# A minibinder against a bacterial nitroreductase domain

The target was a bacterial nitroreductase domain-containing protein. Its binding site consisted mostly of loops, with basic side chains, exposed aromatic rings and a few acidic groups.

Target sequence: MNNEFIELIKTRHSVRSFSDEPIPADVLKTIAETAVYAPSAMNRQCWHFTVMTNRDEMAALAEALKKAGGLDERYCFYRPAALIIASADRDVAMGRDDCACALENIFLAAHALGVGSVWINQLRDFCDVPEVRALLHEYGVPDGHAVYGSAALGYAKKPPRITEKFTSNITYR

Starting binder, a 66-residue helical design: RRRDFTRRERALLRDIIDDLEEAEDIASLDQVLDEFDESGYAGPVGRYARAYYRALRQRMEEEARR

The two are predicted to dock like this:
């Protein structure tokens, strides 16, 4: 059985090549707002979403991650039009799961509006390195939060592609 | 000649090669490889993907010097 929403889920895919075209502010606001409609453990909503569109600030963050993680000298988040950082109170046990649900809303909403997206994971691993944490603080990530993931967003340069998914990973009892 | 990849392995390899080819510059290409390495792929899919990456990176480096 298919409908437009199910097809959206099936056609969403990671985009790693973005045009320089900015995402209009109202489009980006719509995408970001879907994050807070994800389920959270006991509806605690102990998350925070930091939306970045300034390319110099994103580049500064990428530079700090390069130093922290020994990443390639040219690390760049794939140069998106926007980066959305998902964080949650580190004292909330389900914060990582909550953020993952919220990021999936962001990916689906972006796709519905013709905006490409990809999961960026390096901030999760290095969010507590002092230089990285200082930038996260400056950009509005709460100090008591761990970063559990992020989304790079932008208009795709390449035609959409279909990736094969293995429905054999599903067992029906 | 022998088939070295299962159907599932061929699908995964096609996906990673498409990711590498989508990269428009060396920075993006290197980031794709970093993500691939974090995934922990070993064996023949991993070896093929890294060989493909090295060839593509070399081509991009030569083009950048022109």
């Amino acid at each position: 059985m298919n409908n437009e929403f199910i097809e959206l889920i099936k056609t969403r895919h990671s985009v790693r090549s973005f045009s320089d075209e900015p995402i209009p502010a109202d489009v980006l606001k719509t995408i970001a707002e879907t994050a807070v409609y994800a389920p959270s453990a006991m509806n605690r909503q102990c998350w925070h979403f930091t939306v970045m569109t300034n390319r110099d600030e994103m580049a500064a963050l990428a530079e700090a991650l390069k130093k922290a993680g020994g990443l390639d000298e040219r690390y760049c988040f794939y140069r998106p039009a926007a980066l959305i950082i998902a964080s949650a109170d580190r004292d909330v046990a389900m914060g990582r799961d909550d953020c993952a649900c919220a990021l999936e809303n962001i990916f689906l909403a972006a796709h519905a509006l013709g905006v490409g997206s990809v999961w960026i994971n390096q901030l999760r691993d290095f969010c507590d390195v002092p230089e990285v944490r200082a930038l996260l603080h400056e950009y509005g990530v709460p100090d008591g939060h761990a970063v559990y993931g992020s989304a790079a967003l932008g208009y795709a340069k390449k035609p959409p592609r279909i990736t094969e998914k293995f429905t054999s990973n599903i067992t029906y009892r | 000649r022998r088939r070295d990849f299962t159907r599932r392995e061929r699908a995964l390899l096609r996906d990673i090669i498409d990711d590498l080819e989508e990269a428009e510059d060396i920075a993006s290409l290197d980031q794709v490889l970093d993500e691939f390495d974090e995934s922990g792929y070993a064996g023949p899919v991993g070896r093929y993907a890294r060989a493909y990456y090295r060839a593509l990176r070399q081509r991009m480096e030569e083009e950048a010097r022109r």

Binder helix 1 lay along target R161, E164 and F166, and the following loop faced target S17, R79 and K157. Helix 2 met target R16 and the stretch from D72 to Y78. All structures and binding changes here came from computation, not experiment. Each candidate was built on and compared with the current lead, initially the starting binder. Edited residues always belong to the binder, and their contact partners to the target.

## Helix 2 and the surface around target R16 and Y78

The first candidate combined D18S and E35Y. D18, in helix 1, rested against target R161 and hydrogen-bonded to it through its own backbone. E35, in helix 2, formed a salt bridge with target R16 and a hydrogen bond with Y78. Predicted binding was reduced, and the binder could not be placed reliably. Tyrosine cannot replace glutamate's charge beside an arginine, though the shorter serine may also have mattered.

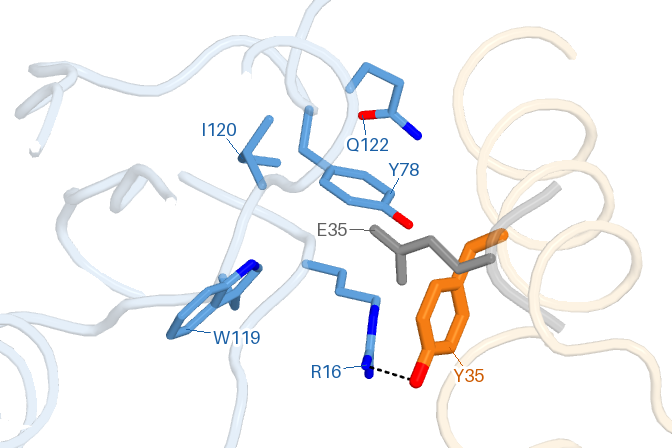
E35Y near target R16 and Y78, with the old side chain in gray, the new one in orange and target residues in blue. These views use one predicted model apiece and draw its polar contacts as dashes; the text goes by what most predictions agree on, which may be fewer bonds.

D30W, E35I and E38D all altered helix 2. Besides E35's salt bridge, they affected two like-charge pairings: D30 beside target D72, and E38 near target D125. The set was predicted to be strongly deleterious, with no dependable bound structure. Any relief near D72 was perhaps outweighed by tryptophan's bulk or the loss of E35's charge.

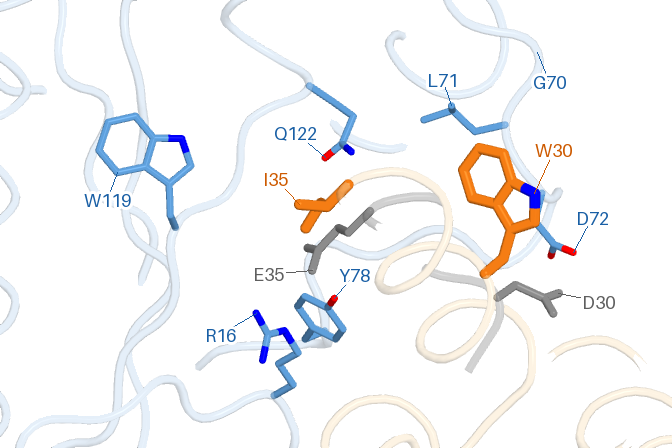
E35I and D30W with target R16, D72 and Y78.

Next came E22Q, D30N and Q31I. E22, in helix 1, hydrogen-bonded to the backbone of target R16, and D30 adjoined D72. Q31 lay against target Y75 and Y78 and hydrogen-bonded to the F77 backbone. Predicted binding was reduced and the binding mode was uncertain. Isoleucine has no side-chain group for that backbone bond, one possible cause among three.

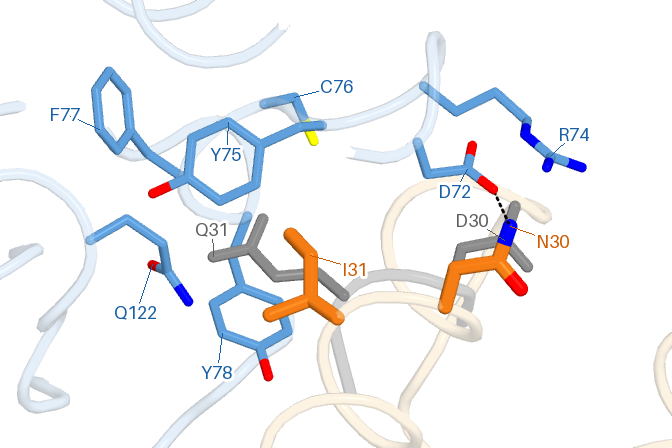
Q31I and D30N with target D72, Y75, F77 and Y78.

E24L and E35M replaced two glutamates. E24, in the binder's loop, hydrogen-bonded to target S17 and formed a salt bridge with K157, while E35 paired with R16. Predicted binding was greatly reduced, and no trustworthy complex emerged. Two hydrophobic side chains probably left those basic groups without partners.

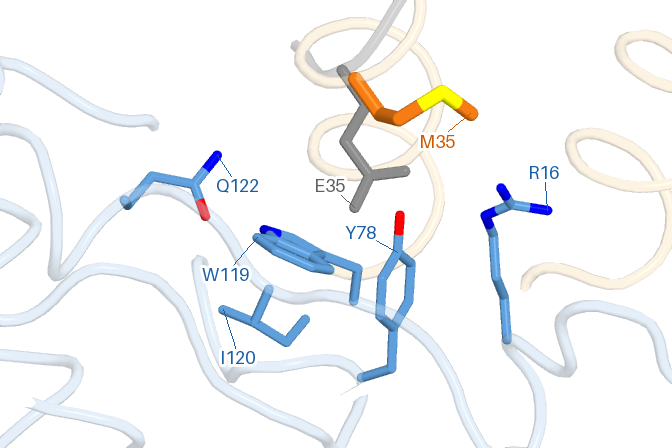
E35M near target R16, Y78 and W119.

R7Q and E35R each changed a salt-bridging residue: R7, in helix 1, paired with target E164, and E35 with R16. Together they were predicted to be highly deleterious. The binder's position was unresolved, but an arginine facing target R16 would be expected to turn attraction into repulsion.

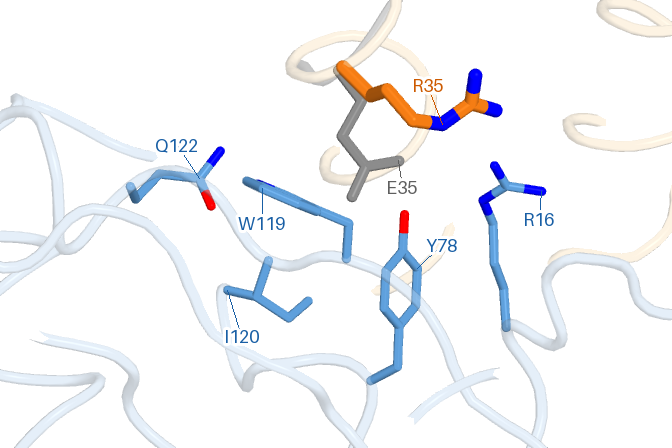
E35R beside target R16 and Y78.

D18L and Q31N changed the residue lying on target R161 and the one between Y75 and Y78. Predicted binding was essentially unchanged, and the starting binder stayed the current lead. L18 still touched R161, while N31 kept both tyrosine contacts and hydrogen-bonded to the backbone of C76 instead of F77. Binder R7 gained a contact with target F166 as L12 lost one. The shorter amide apparently did much the same job as glutamine.

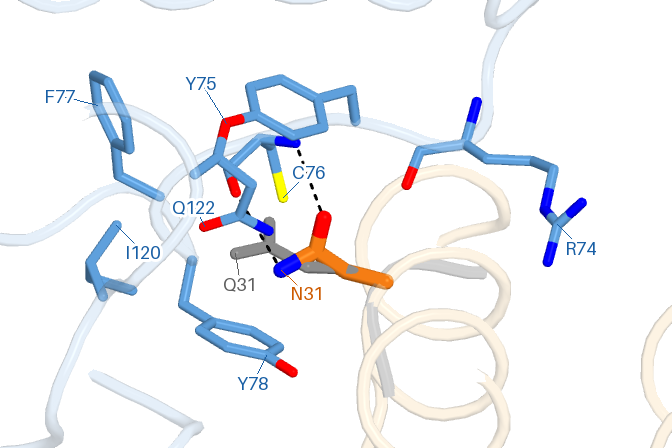
Q31N among target Y75, C76, F77 and Y78.

## Helix 1 and the connecting loop

R7Y and E22F placed aromatic rings at opposite ends of helix 1. R7 had paired with target E164, and E22 had fitted against R16, S17 and K158. Predicted binding was sharply reduced, without a credible docking arrangement. Phenylalanine may have suited that polar corner poorly, as it cannot make E22's hydrogen bond.

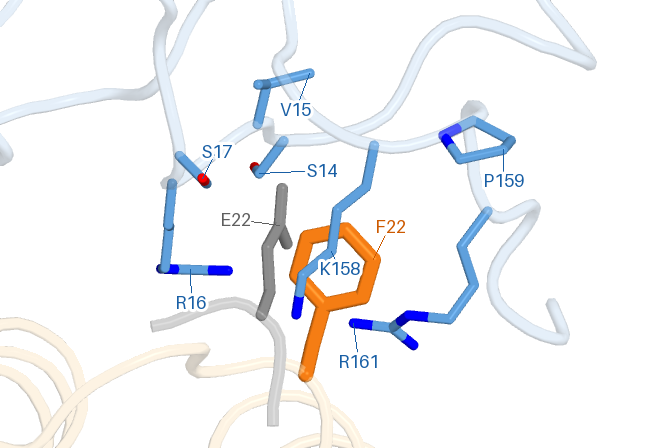
E22F near target R16, S17, K158 and R161.

Another candidate joined A11Y to E24L. The small A11 sat against target E164 and F166, and E24 engaged S17 and K157. The pair was predicted to be deleterious. With no reliable structure to inspect, crowding by tyrosine and loss of the loop's salt bridge were both plausible.

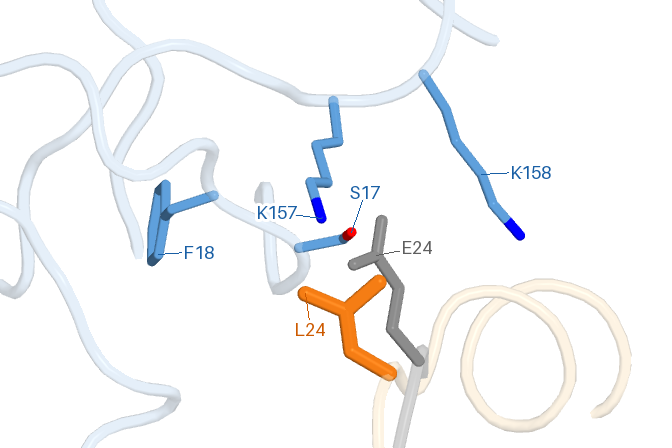
E24L beside target S17, K157 and K158.

R7K, A11V and D19N all lay in helix 1. R7 paired with target E164, A11 touched E164 and F166, and D19 formed salt bridges with R16 and R161. Predicted binding was improved, and this became the current lead, carrying all three edits forward. K7 made no persistent contact, V11 kept alanine's partners, and N19 hydrogen-bonded to both arginines. Valine may have covered the F166 ring better, but the contacts did not explain a gain that came with fewer salt bridges.

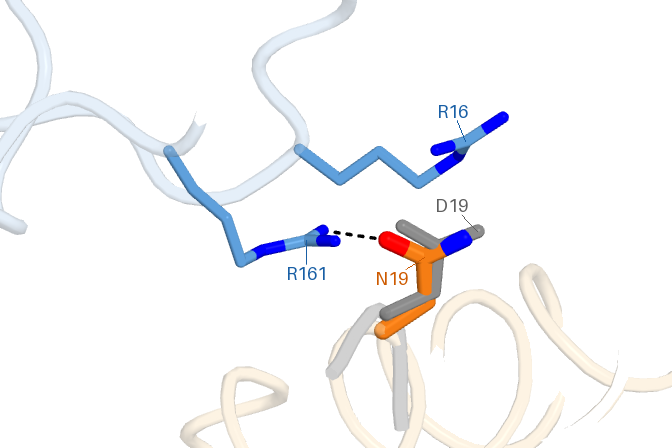
D19N with target R16 and R161.

V11E, E24H and S28L were then tried on the new lead. V11 touched target E164 and F166, E24 paired with K157, and S28, in helix 2, lay against Y78. Predicted binding was greatly reduced, and the complex was poorly defined. Glutamate at 11 may have repelled E164, while histidine at 24 offered no negative charge to K157.

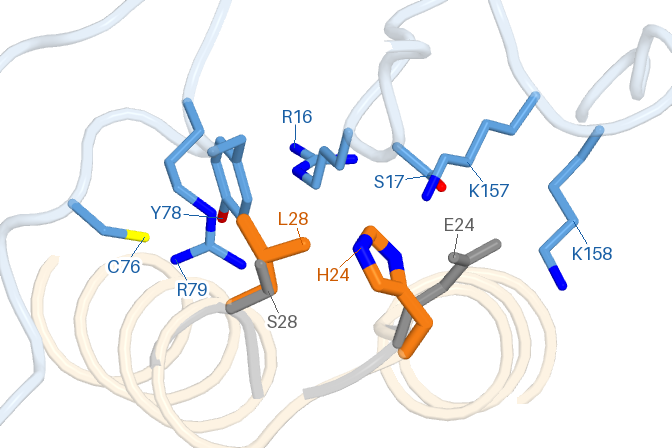
E24H and S28L, laid onto the earlier design's pose, with target S17, Y78, R79 and K157.

## Helix 2 and its flanks along the target's D72–R79 loop

D30L was paired with Q31S. In the current lead, D30 only grazed target E73 and R74, while Q31 contacted both tyrosines and hydrogen-bonded to the C76 backbone. The edits were predicted to be deleterious. L30 reached D72 and R74, and S31 kept the C76 bond and the Y78 contact but lost Y75. Serine may have been too small to span both rings, although leucine's effect was not separated.

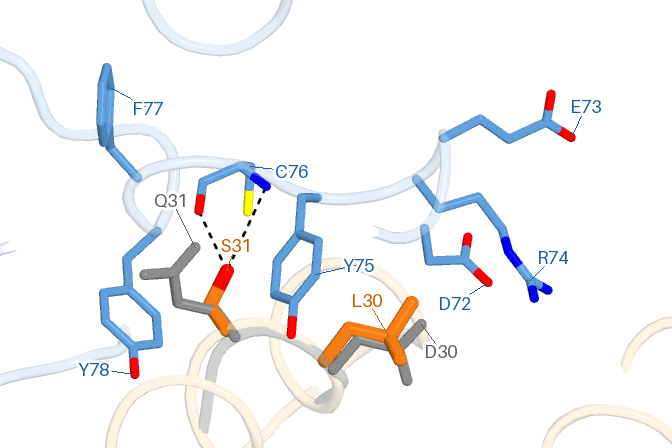
Q31S and D30L with target D72, R74, Y75, C76 and Y78.

E24H and E35V removed the acids that paired with target K157 and R16. Predicted binding was much reduced, and the binder found no well-defined position. As with E24L and E35M, giving up both salt bridges was the likely cost.

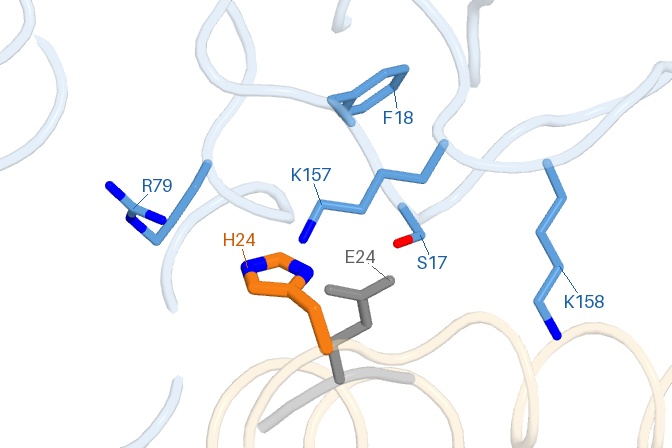
E24H near target S17, K157 and K158.

L12G and A27K changed a helix 1 leucine resting on target F166 and a helix 2 alanine against C76. This candidate was predicted to be severely deleterious, and its placement was unreliable. Glycine removes hydrophobic surface and tends to destabilize helices, while lysine may have been repelled by nearby target R74 and R79.

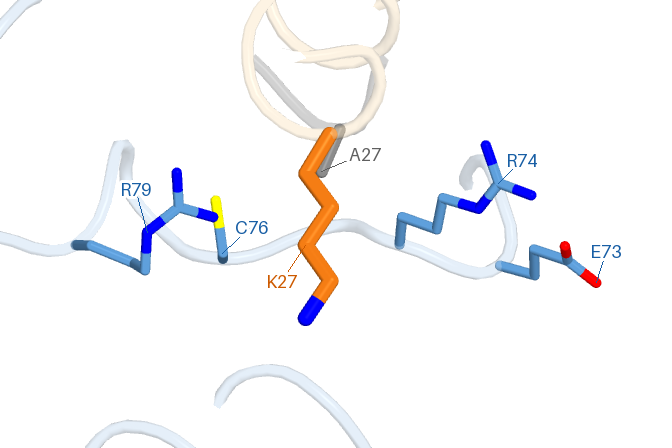
A27K near target R74, C76 and R79.

D25Q and Q31F replaced the loop aspartate paired with target R79 and the glutamine between the tyrosines. Predicted binding was reduced by a wide margin, with no convincing complex. The edits removed the groups responsible for a salt bridge and a hydrogen bond, and an extra aromatic ring apparently did not compensate.

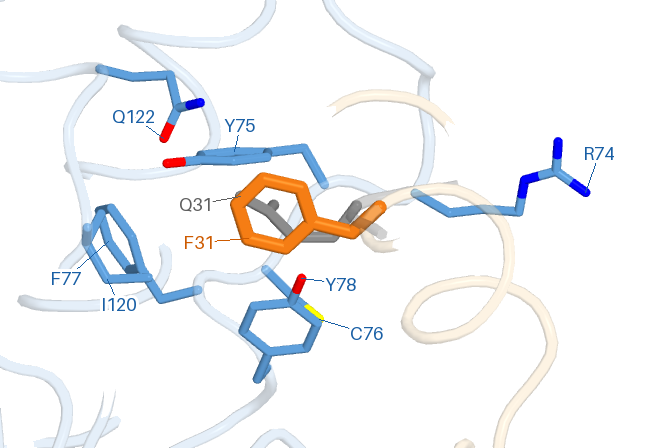
Q31F among target Y75, C76, F77 and Y78.

D30P and D34Q altered successive turns of helix 2, where D30 brushed target E73 and R74 and D34 hydrogen-bonded to Q122. Predicted binding was reduced. P30 touched D72 and Q34 touched L71, but binder E24 lost its links to S17 and K157. Proline may have distorted the helix and displaced the preceding loop.

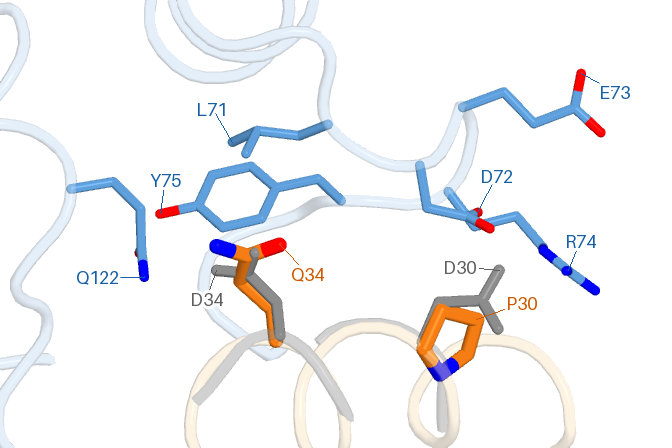
D34Q and D30P with target L71, D72, R74 and Q122.

Q31L and E35R changed the residues on either side of target Y78, which had bonded to the C76 backbone and to R16, respectively. The combination was predicted to be strongly deleterious and gave no reliable structure. Leucine could not supply the hydrogen bond, and arginine probably opposed R16's charge.

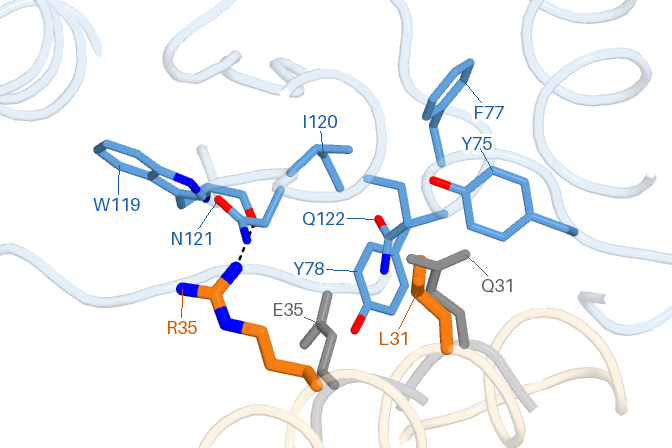
Q31L and E35R with target Y75, F77, Y78 and Q122.

D30V and D34V replaced the aspartate at the edge of target E73 and R74 and the one bonded to Q122. Predicted binding was improved, and both edits entered the current lead. V30 nestled against D72 and R74, V34 against Y75 and Q122, and binder E38 gained a contact with Q122. Binder N19 and E24 lost some close contact with R16 and K157. The valines probably added nonpolar contact while removing charge near acidic target residues. L30 had touched the same partners in a candidate predicted to bind less well, so those contacts alone were not sufficient.

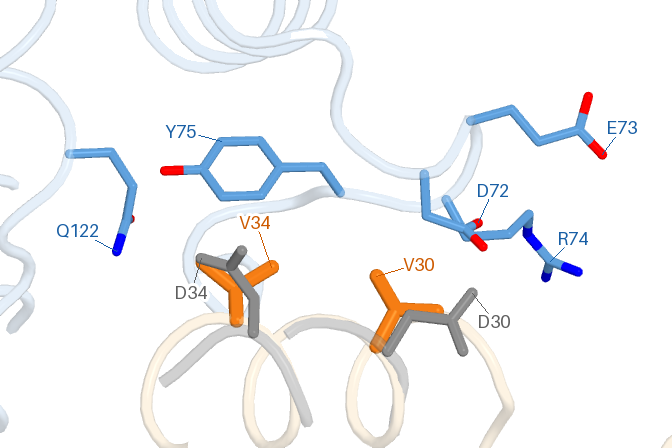
D30V and D34V with target D72, R74, Y75 and Q122.

D18E and E35K came next. D18 now formed a salt bridge with target R161, and E35 still held R16 and Y78. Predicted binding was greatly reduced. E18 preserved the R161 bridge, whereas K35 lost both partners and only skimmed W119 and N121. Binder N19 regained close contact with R16, and Q31 lost a hydrogen bond to Q122. The charge reversal at 35 was therefore the likelier cause.

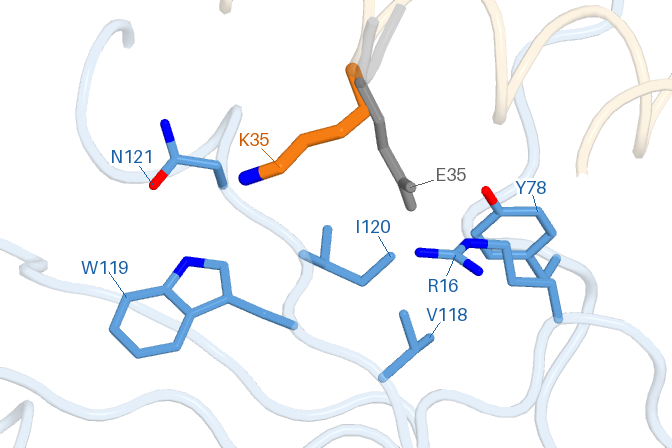
E35K near target R16, Y78, W119 and N121.

S28L was combined with A64E. S28 made only glancing contact with target C76, Y78 and R79, and A64, in helix 3, had no lasting partner. The pair was predicted to be beneficial and became the current lead. L28 lay against Y78 and R79, and E64 formed a salt bridge with R74, although binder E22, V32 and E35 each lost a contact. Either new interaction could have supplied the gain. The earlier predicted loss involving S28L thus probably arose from V11E or E24H.

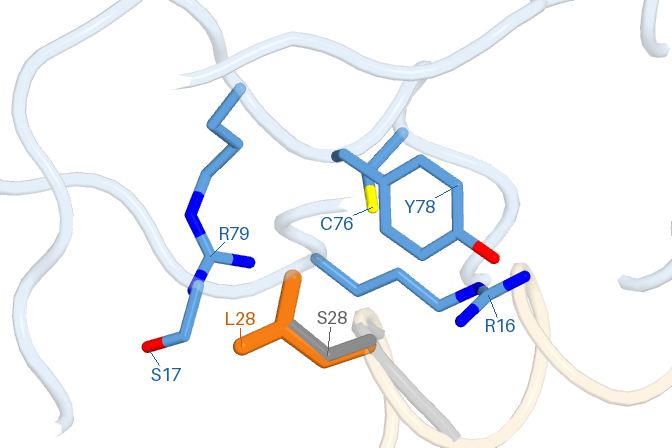
S28L with target C76, Y78 and R79.

## What the target wants from a binder

The best design overall carried R7K, A11V, D19N, S28L, D30V, D34V and A64E. Its predicted binding was greatly improved over the start, and its interface was modelled with confidence.

Final sequence: RRRDFTKRERVLLRDIIDNLEEAEDIALLVQVLVEFDESGYAGPVGRYARAYYRALRQRMEEEERR

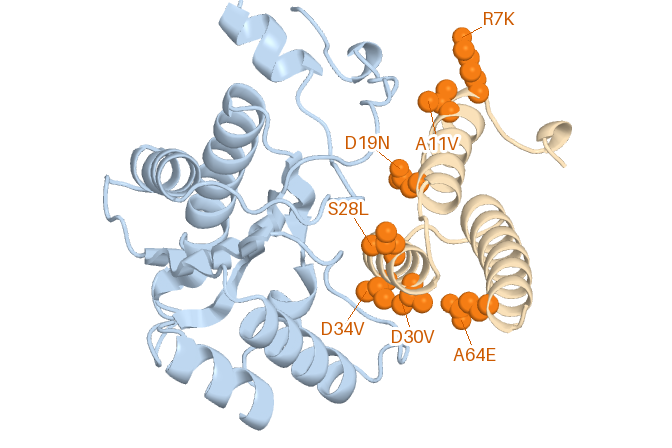
The whole final complex, with the target in pale blue, the binder in pale orange and side chains that differ from the start as orange spheres.

The predictions favored acidic binder residues facing the target's basic groups. The strongest case was E35 opposite R16 and Y78, since every candidate that replaced it had reduced predicted binding, as did every candidate replacing E24 opposite K157. The best design also paired D15, D18 and E22 with target R161, D25 with R79, and E64 with R74. A neutral amide was accommodated at 19. Edits always came in groups, so these preferences were inferences.

Modest hydrophobic side chains were favored elsewhere: V11 and L12 on target F166, L28 on Y78, and valines at 30 and 34 along D72, R74 and Y75. Position 31 was best served by glutamine or asparagine, which could touch both tyrosines while bonding to the target's backbone.

The predictions argued most clearly against positive charge at 35, and against losing the acid at 35 or 24. More tentatively, they disfavored hydrophobic residues or serine at 31, aromatic rings at 11, 22 or 30, acid at 11, lysine at 27, and glycine or proline within the contacting helices.